Client: The target is a helix-turn-helix transcriptional regulator from Rhizobiaceae.

Target sequence: MTLTMDIEYFIAWRKRQGLTQEQLAEKILVSLPTVKKWERKARKLPPYIGFLMACVEKGIEPVGKDAMIRVDD

Starting binder sequence: SPQREIFKRLSDRQLRVLLKMFAEVVRNIDVSDDIVGFMILYVGSNLANGESMDKEEAFKAVEKEFKGLSEEEKERIRKLVDALAEVVEEVQ

Folding the sequences together gives this model.
Amino acid sequence: MTLTMDIEYFIAWRKRQGLTQEQLAEKILVSLPTVKKWERKARKLPPYIGFLMACVEKGIEPVGKDAMIRVDD
Amino acid sequence: SPQREIFKRLSDRQLRVLLKMFAEVVRNIDVSDDIVGFMILYVGSNLANGESMDKEEAFKAVEKEFKGLSEEEKERIRKLVDALAEVVEEVQ
């Protein structure tokens, strides 16, 4: 069983990254309404949120924007 | 969080490949967030420890963790496991 992240910690983290909800949604490949639902507690943070946060902190972006960092060639 | 600590131990290449597969899973395979989270952590832990991933062991681990899966759900989970195993082999 994985630990559930505190939503207030998540909101503070996003703001520390200098990201709007929309900018965060784009970086982690979720819809803006999804991020909004998380932050107003209408939907629980997914269990993989810490993985996504680690990627954001390292500046690693999803596949659609990461074509130059393909690992197989 | 403890989850973030595991992923901080991964190389940038490992994270990029895992993020690539996460994006494809979320968009293309209809499985619960709990199953996706379990598998990302399972794969991340194996990668962080330098361990290979066996498809059948991974699938059995999902079945042990999640009871009452339909045959349709099991089929979708096998696709997820196969995709993740291919990703793990790419970063080896």

Consultant: Every structure and outcome here is a computed prediction, with nothing measured in an assay.

Client: How does the binder fare with L10P in a loop and L18F in helix 2?

Consultant: This variant ranks worse than the starting sequence. Neither has a reliable placement on the target, so contacts cannot explain why. Proline restricts the backbone and phenylalanine adds bulk, and either could be responsible.

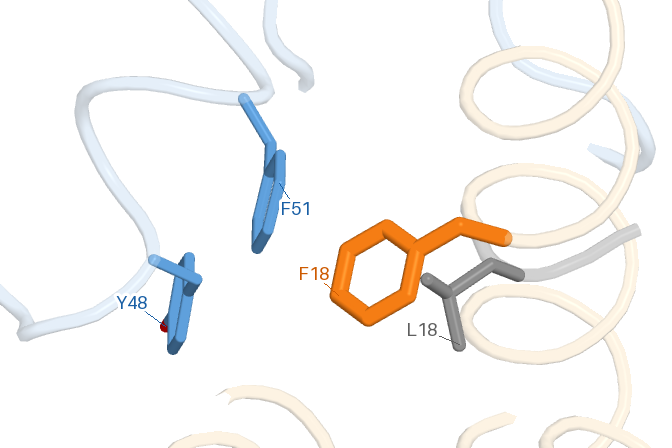
Binder mutation L18F is shown with target Y48 and F51, with the old side chain gray, the new one orange and target residues blue. Throughout, dashed lines are the polar contacts of just the one model drawn; the text follows the consensus of the predictions, so the two can differ.

Client: What about D33A, in helix 3?

Consultant: Predicted binding is essentially unchanged. The mutation removes an acidic group, but the binding geometry is uncertain with or without it. The start remains the parent sequence, on which new variants are built.

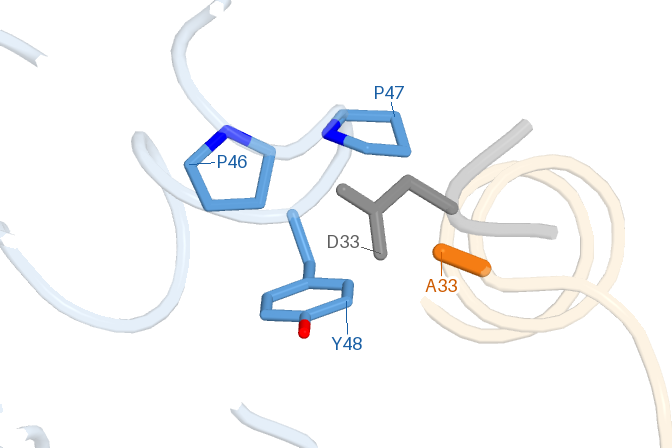
Binder mutation D33A is shown with target P46, P47 and Y48.

Client: And L15E, in helix 2?

Consultant: That is computed to be unfavorable. Putting a charge in place of leucine might spoil a nonpolar surface, though there are no dependable contacts to confirm it.

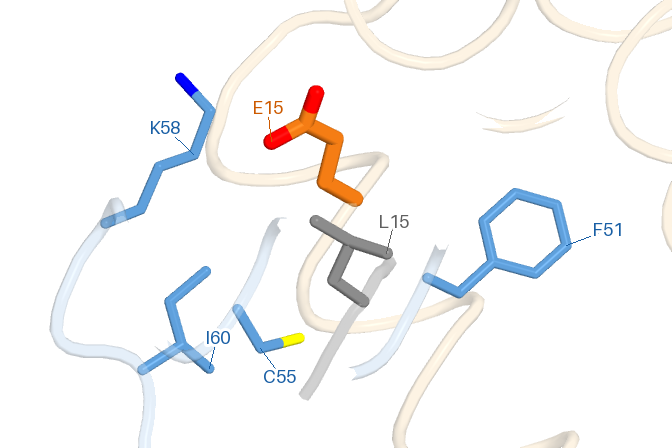
Binder mutation L15E appears with target F51, C55, K58 and I60.

Client: What does G37Q do in helix 3?

Consultant: It is expected to hurt. Glutamine needs room that glycine does not, but with the complex unresolved, crowding is only a guess.

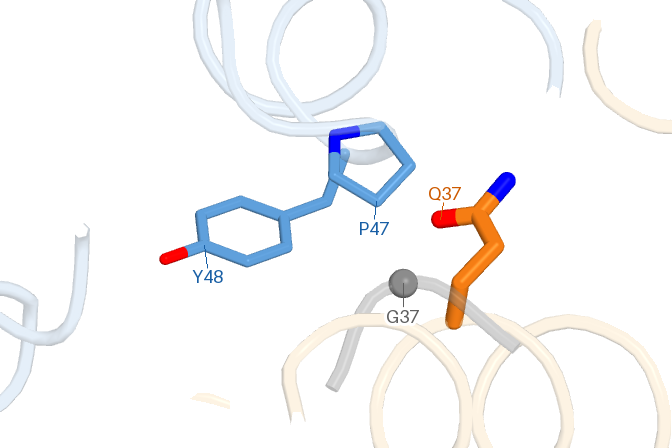
Binder mutation G37Q is drawn with target P47 and Y48.

Client: Suppose L19K in helix 2 comes with D34N in helix 3?

Consultant: Predicted binding is reduced. One mutation puts a charge at a hydrophobic position and the other removes a charge. No trustworthy arrangement emerges, and their effects cannot be separated.

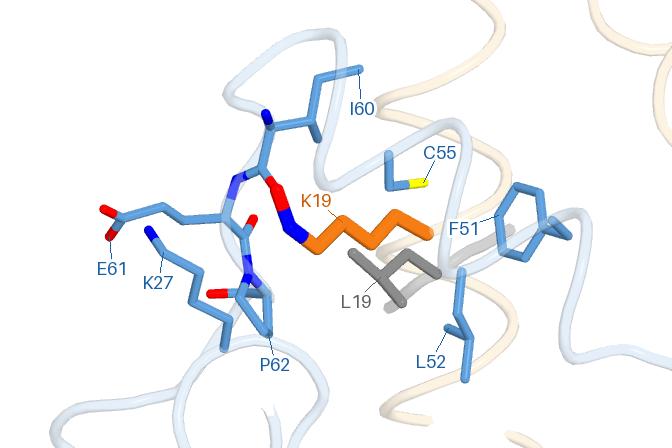
Binder mutation L19K is shown with target residues including F51, C55, I60 and P62.

Client: How about aspartate in helix 3, with G37D?

Consultant: It ranks worse. Both replacements for this glycine fare poorly, which may mean that the position has little space, although neither gives a complex firm enough to check.

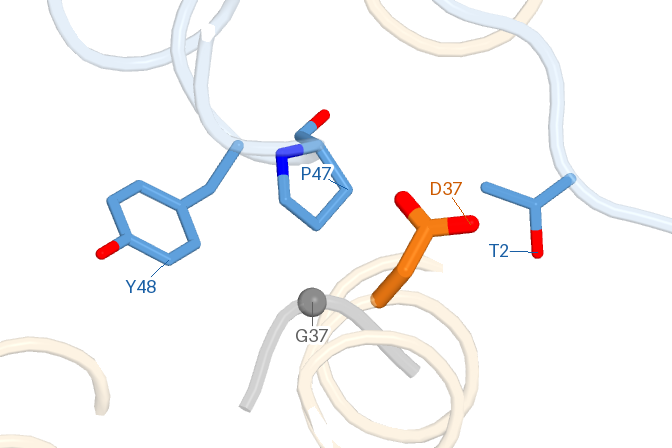
Binder mutation G37D appears with target T2, P47 and Y48.

Client: What happens with S1T, at the binder's N-terminus?

Consultant: It is predicted to be tolerated, with no real gain. One small hydroxyl side chain replaces another, and the binder's placement stays uncertain. The parent sequence is still the start.

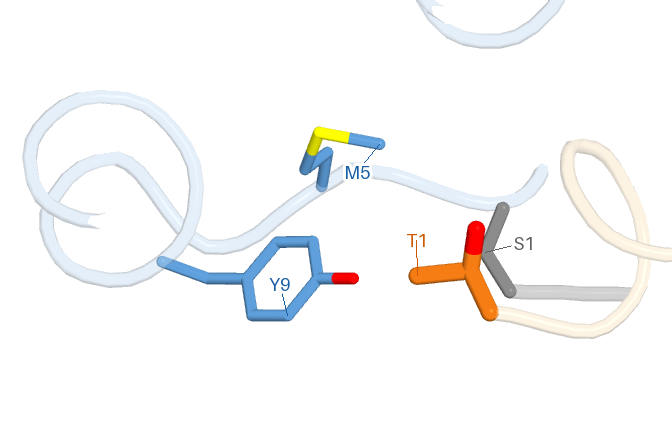
Binder mutation S1T is drawn with target M5 and Y9.

Client: And V26K in helix 2 together with V36L in helix 3?

Consultant: Predicted binding is greatly improved, and this variant becomes the parent sequence. The binder, previously hard to place, now takes a defined position. Its L36 rests against target Y48, while its K26 grazes target Y48 and V71. Leucine reaches farther than valine, and both new residues suit a helix better, so packing and helix stability may each contribute. Neither mutation can be credited alone.

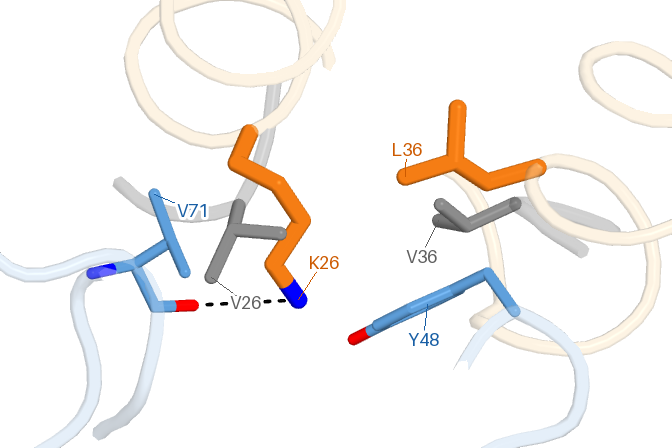
Binder mutations V26K and V36L are shown with target Y48 and V71.

Client: On that parent sequence, what does D33L do in helix 3?

Consultant: It is computed to be strongly unfavorable. Binder D33 lies against target P47 and Y48 and hydrogen bonds to Y48. Leucine still meets the tyrosine but loses the hydrogen bond and the P47 contact, which probably explains the drop. D33A may have been harmless because that earlier binder had no settled interface to disturb.

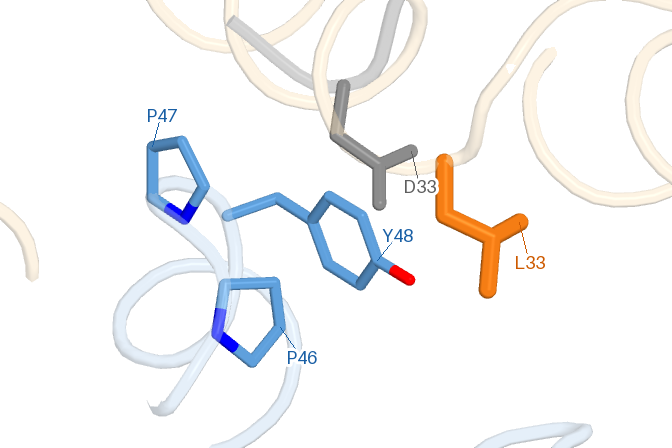
Binder mutation D33L appears with target P46, P47 and Y48.

Client: What about S1F at the N-terminus with D12Y in helix 2?

Consultant: The pair ranks about level with the parent sequence and is not kept. Binder S1 only brushes target M5 and Y9, whereas F1 sits against both, plus D6. Binder Y12 keeps the contact with target I60 but gives up the salt bridge to K58. Elsewhere, binder L15 gains target A54 and C55, and binder R4 loses packing against target G50, A54 and E57. Gains and losses may cancel.

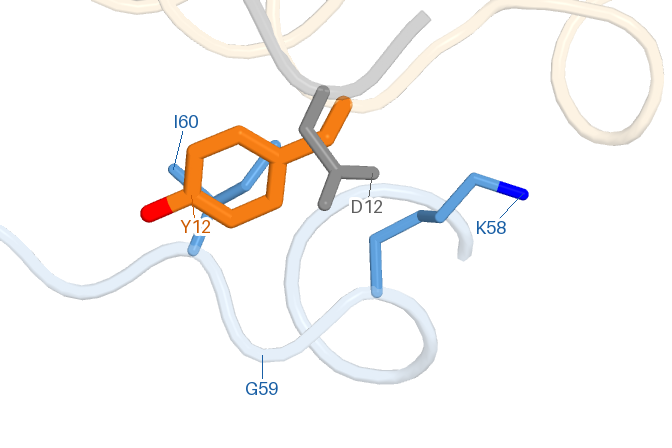
Binder mutation D12Y is drawn with target K58, G59 and I60.

Client: How do R4L in helix 1 and L10G in the following loop fare?

Consultant: Together they are expected to hurt. Binder R4 hydrogen bonds to target Y9, forms a salt bridge with E57, and lies along G50, M53 and A54. Leucine retains only M53 and A54. Binder G10 keeps the backbone hydrogen bond to target K58, though glycine may loosen the loop. Binder S1 gains contacts with target M5 and Y9, but binder R27 loses its salt bridge to target D66. Either mutation could carry the cost.

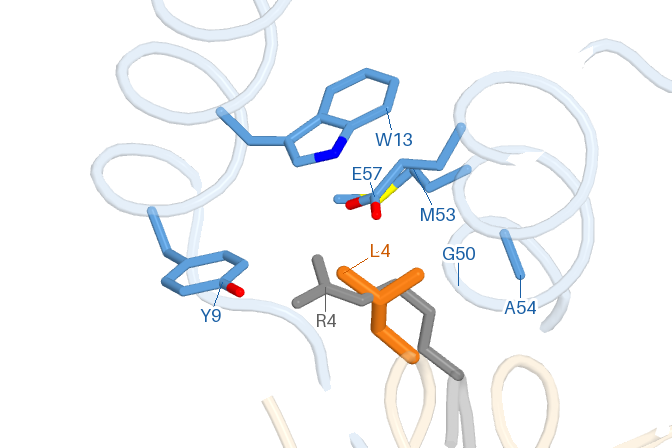
Binder mutation R4L is shown with target residues including Y9, M53, A54 and E57.

Client: And L18I in helix 2 with D34I in helix 3?

Consultant: That variant ranks far worse. In the parent sequence, binder L18 leans on target F51, and binder D34 just reaches target P47. After the mutations, the binder cannot be placed reliably. Isoleucine branches close to the backbone and might fit either helix poorly.

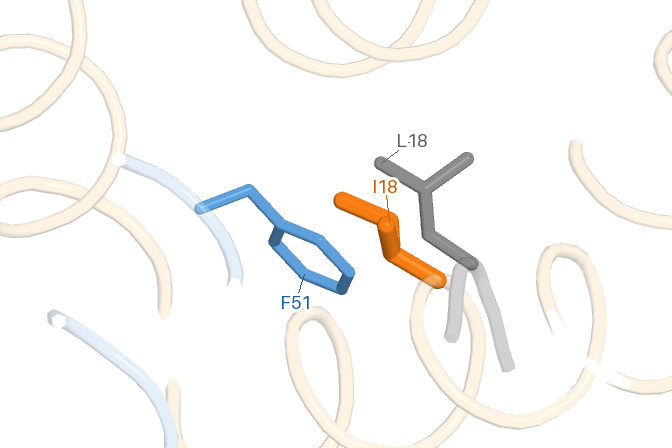
Binder mutation L18I appears with target F51.

Client: What comes of F7V in helix 1 plus K20S in helix 2?

Consultant: Predicted binding is sharply reduced. Binder V7 keeps the contact with target F51 and adds A54. Binder S20 trades lysine's glancing contact with target D66 for a hydrogen bond to the backbone of V63. Other contacts appear too, but binder R4 loses its hydrogen bond to target Y9 and its packing against G50 and A54. These mixed changes do not readily explain so large a drop, though valine may cover target F51 less well than an aromatic ring.

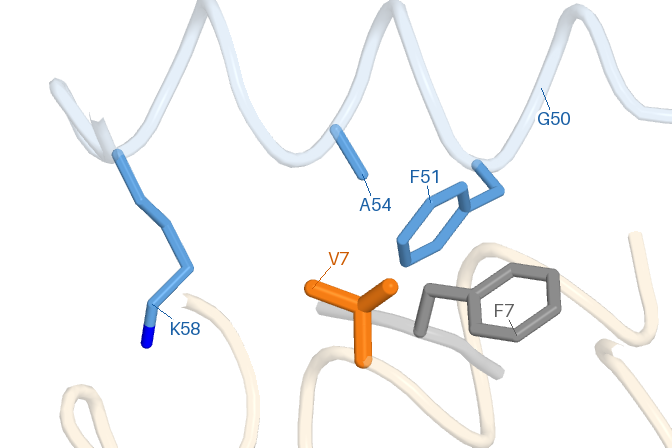
Binder mutation F7V is drawn with target G50, F51, A54 and K58.

Client: Suppose helix 2 takes both L19I and F22V?

Consultant: This is predicted to be severely damaging. Binder L19 normally nestles among target F51, C55, I60, E61 and P62, and binder F22 meets target Y48, F51 and L52. The variant has no dependable binding geometry. Both replacements are hydrophobic, so shape and size seem to matter at one or both positions.

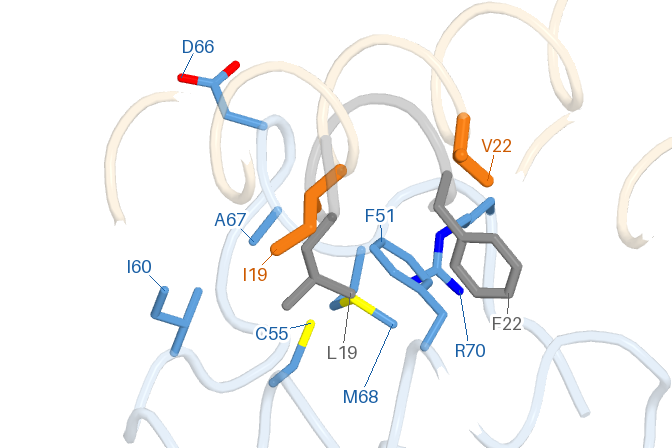
Binder mutations L19I and F22V are shown with target residues including F51, C55 and I60.

Client: What about R4K in helix 1 and D12E in helix 2?

Consultant: Predicted binding is about unchanged, so the parent sequence stays. Binder K4 preserves the hydrogen bond to target Y9 and the salt bridge to E57. Binder E12 remains against target I60 but loses the salt bridge to K58, while binder K8 gains a backbone hydrogen bond to that lysine. As with D12Y, the bridge looks dispensable, at least alongside another mutation.

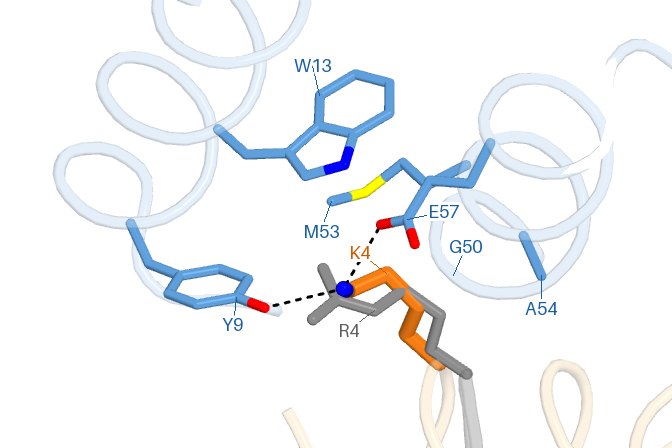
Binder mutation R4K appears with target residues including Y9, M53, A54 and E57.

Client: And R4L in helix 1 paired with D34L in helix 3?

Consultant: The pair is computed to be favorable and joins the parent sequence. Binder L4 gives up arginine's polar bonds but sits against target Y9, M53 and A54. Binder L34 presses on target P47, which aspartate only skimmed. Binder S1 also gains a backbone hydrogen bond to target Y9, and binder F7 reaches target G50. Better nonpolar packing is a plausible cause. Since R4L also occurs in a variant that ranks worse, its own contribution is unclear.

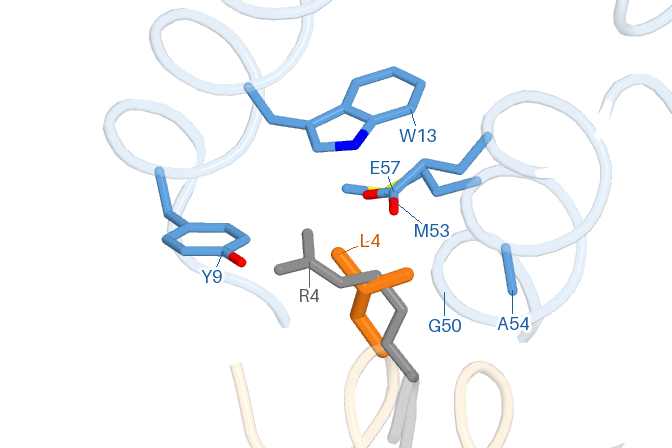
Binder mutation R4L is drawn with target residues including Y9, W13, M53 and A54.

Client: How does L19K in helix 2 fare with Y42W in helix 3?

Consultant: It ranks far below the new parent sequence. There, binder L19 occupies the patch around target F51, C55 and I60, and binder Y42 touches target M1. The variant loses any clear placement. Burying lysine's charge would be costly, which fits both variants containing L19K, although neither isolates it.

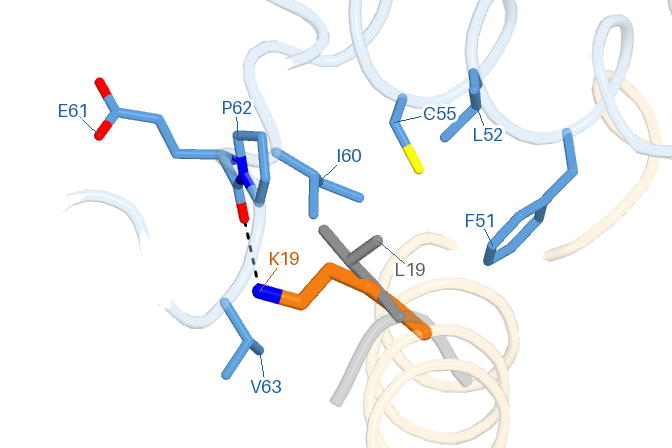
Binder mutation L19K is shown with target residues including F51, C55, I60 and P62.

Client: What about L10Q in the loop and F22M in helix 2?

Consultant: They are expected to hurt badly. Binder L10 makes a backbone hydrogen bond to target K58, and binder F22 lies against target Y48, F51 and I69. With both mutations, the complex becomes uncertain. Flexible methionine may be a poor substitute for a flat ring among aromatic neighbors, but the loop mutation could matter too.

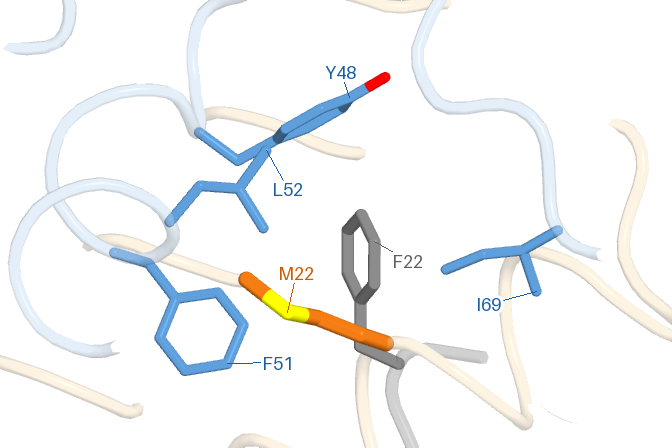
Binder mutation F22M, with the variant laid onto the earlier design's pose, appears with target Y48, F51, L52 and I69.

Client: What does K8R do in helix 1?

Consultant: It is predicted to be advantageous and is carried forward. Binder R8 keeps lysine's salt bridge to target E57, though not its packing there. Binder Q3 gains a hydrogen bond to the backbone of target I49, and binder L15 gains target A54 and C55, while binder S1 loses its backbone hydrogen bond to target Y9. The benefit may come from a subtle reseating of the binder.

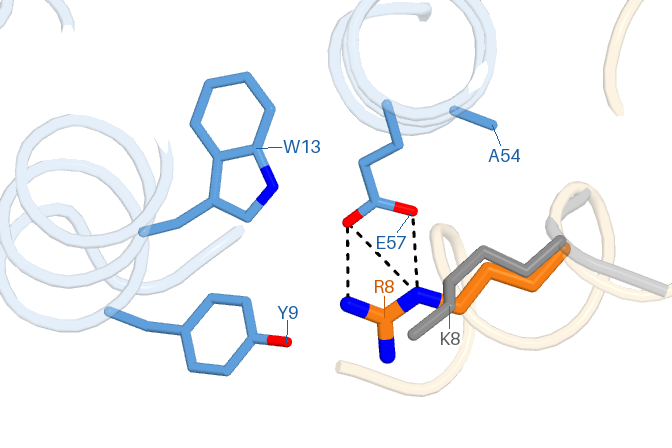
Binder mutation K8R is drawn with target Y9, W13, A54 and E57.

Client: Which design ranks best overall?

Consultant: The one carrying R4L, K8R, V26K, D34L and V36L. It ranks far better than the start and has a confidently predicted interface.

Its sequence is: SPQLEIFRRLSDRQLRVLLKMFAEVKRNIDVSDLILGFMILYVGSNLANGESMDKEEAFKAVEKEFKGLSEEEKERIRKLVDALAEVVEEVQ

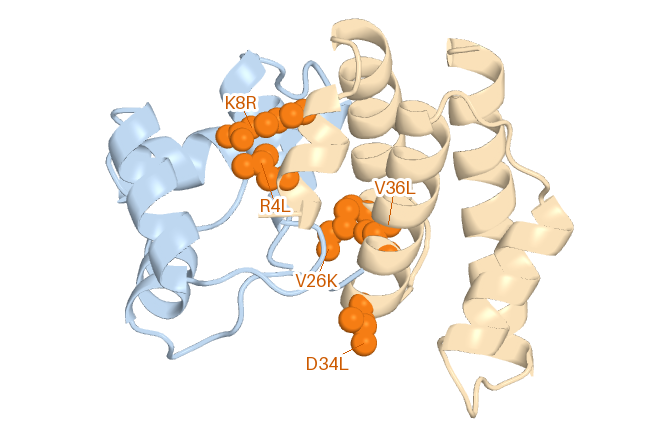
The whole final complex shows the target in pale blue and the binder in pale orange, with side chains that differ from the start as orange spheres.

Client: So what does this target want from a binder?

Consultant: The predictions favor a well-fitted hydrophobic center around target F51, supplied by binder F7, L15, L18, L19, F22 and I40, with L15 and L19 extending to target C55 and I60. Aromatic rings at 7 and 22 and leucines at 15, 18 and 19 look preferable, though most of that evidence comes from paired mutations. At target P47 and Y48, they favor leucines at binder 34 and 36 beside a hydrogen-bonding aspartate at 33.

Around the edge, the best design pairs binder R8 with target E57 and binder R27 with target D66, while binder Q3 and K26 hydrogen bond to the target backbone. Binder positions 1 and 12 appear permissive, and position 4 can hold a long basic residue or, alongside L34, leucine.

The predictions argue against charges at binder 15 and 19, shrinking the central aromatics, leucine at 33, and glutamine or aspartate at 37. Replacing L10, or putting valine or isoleucine at 7, 18, 19 or 22, also looks risky, since every variant that does so ranks worse.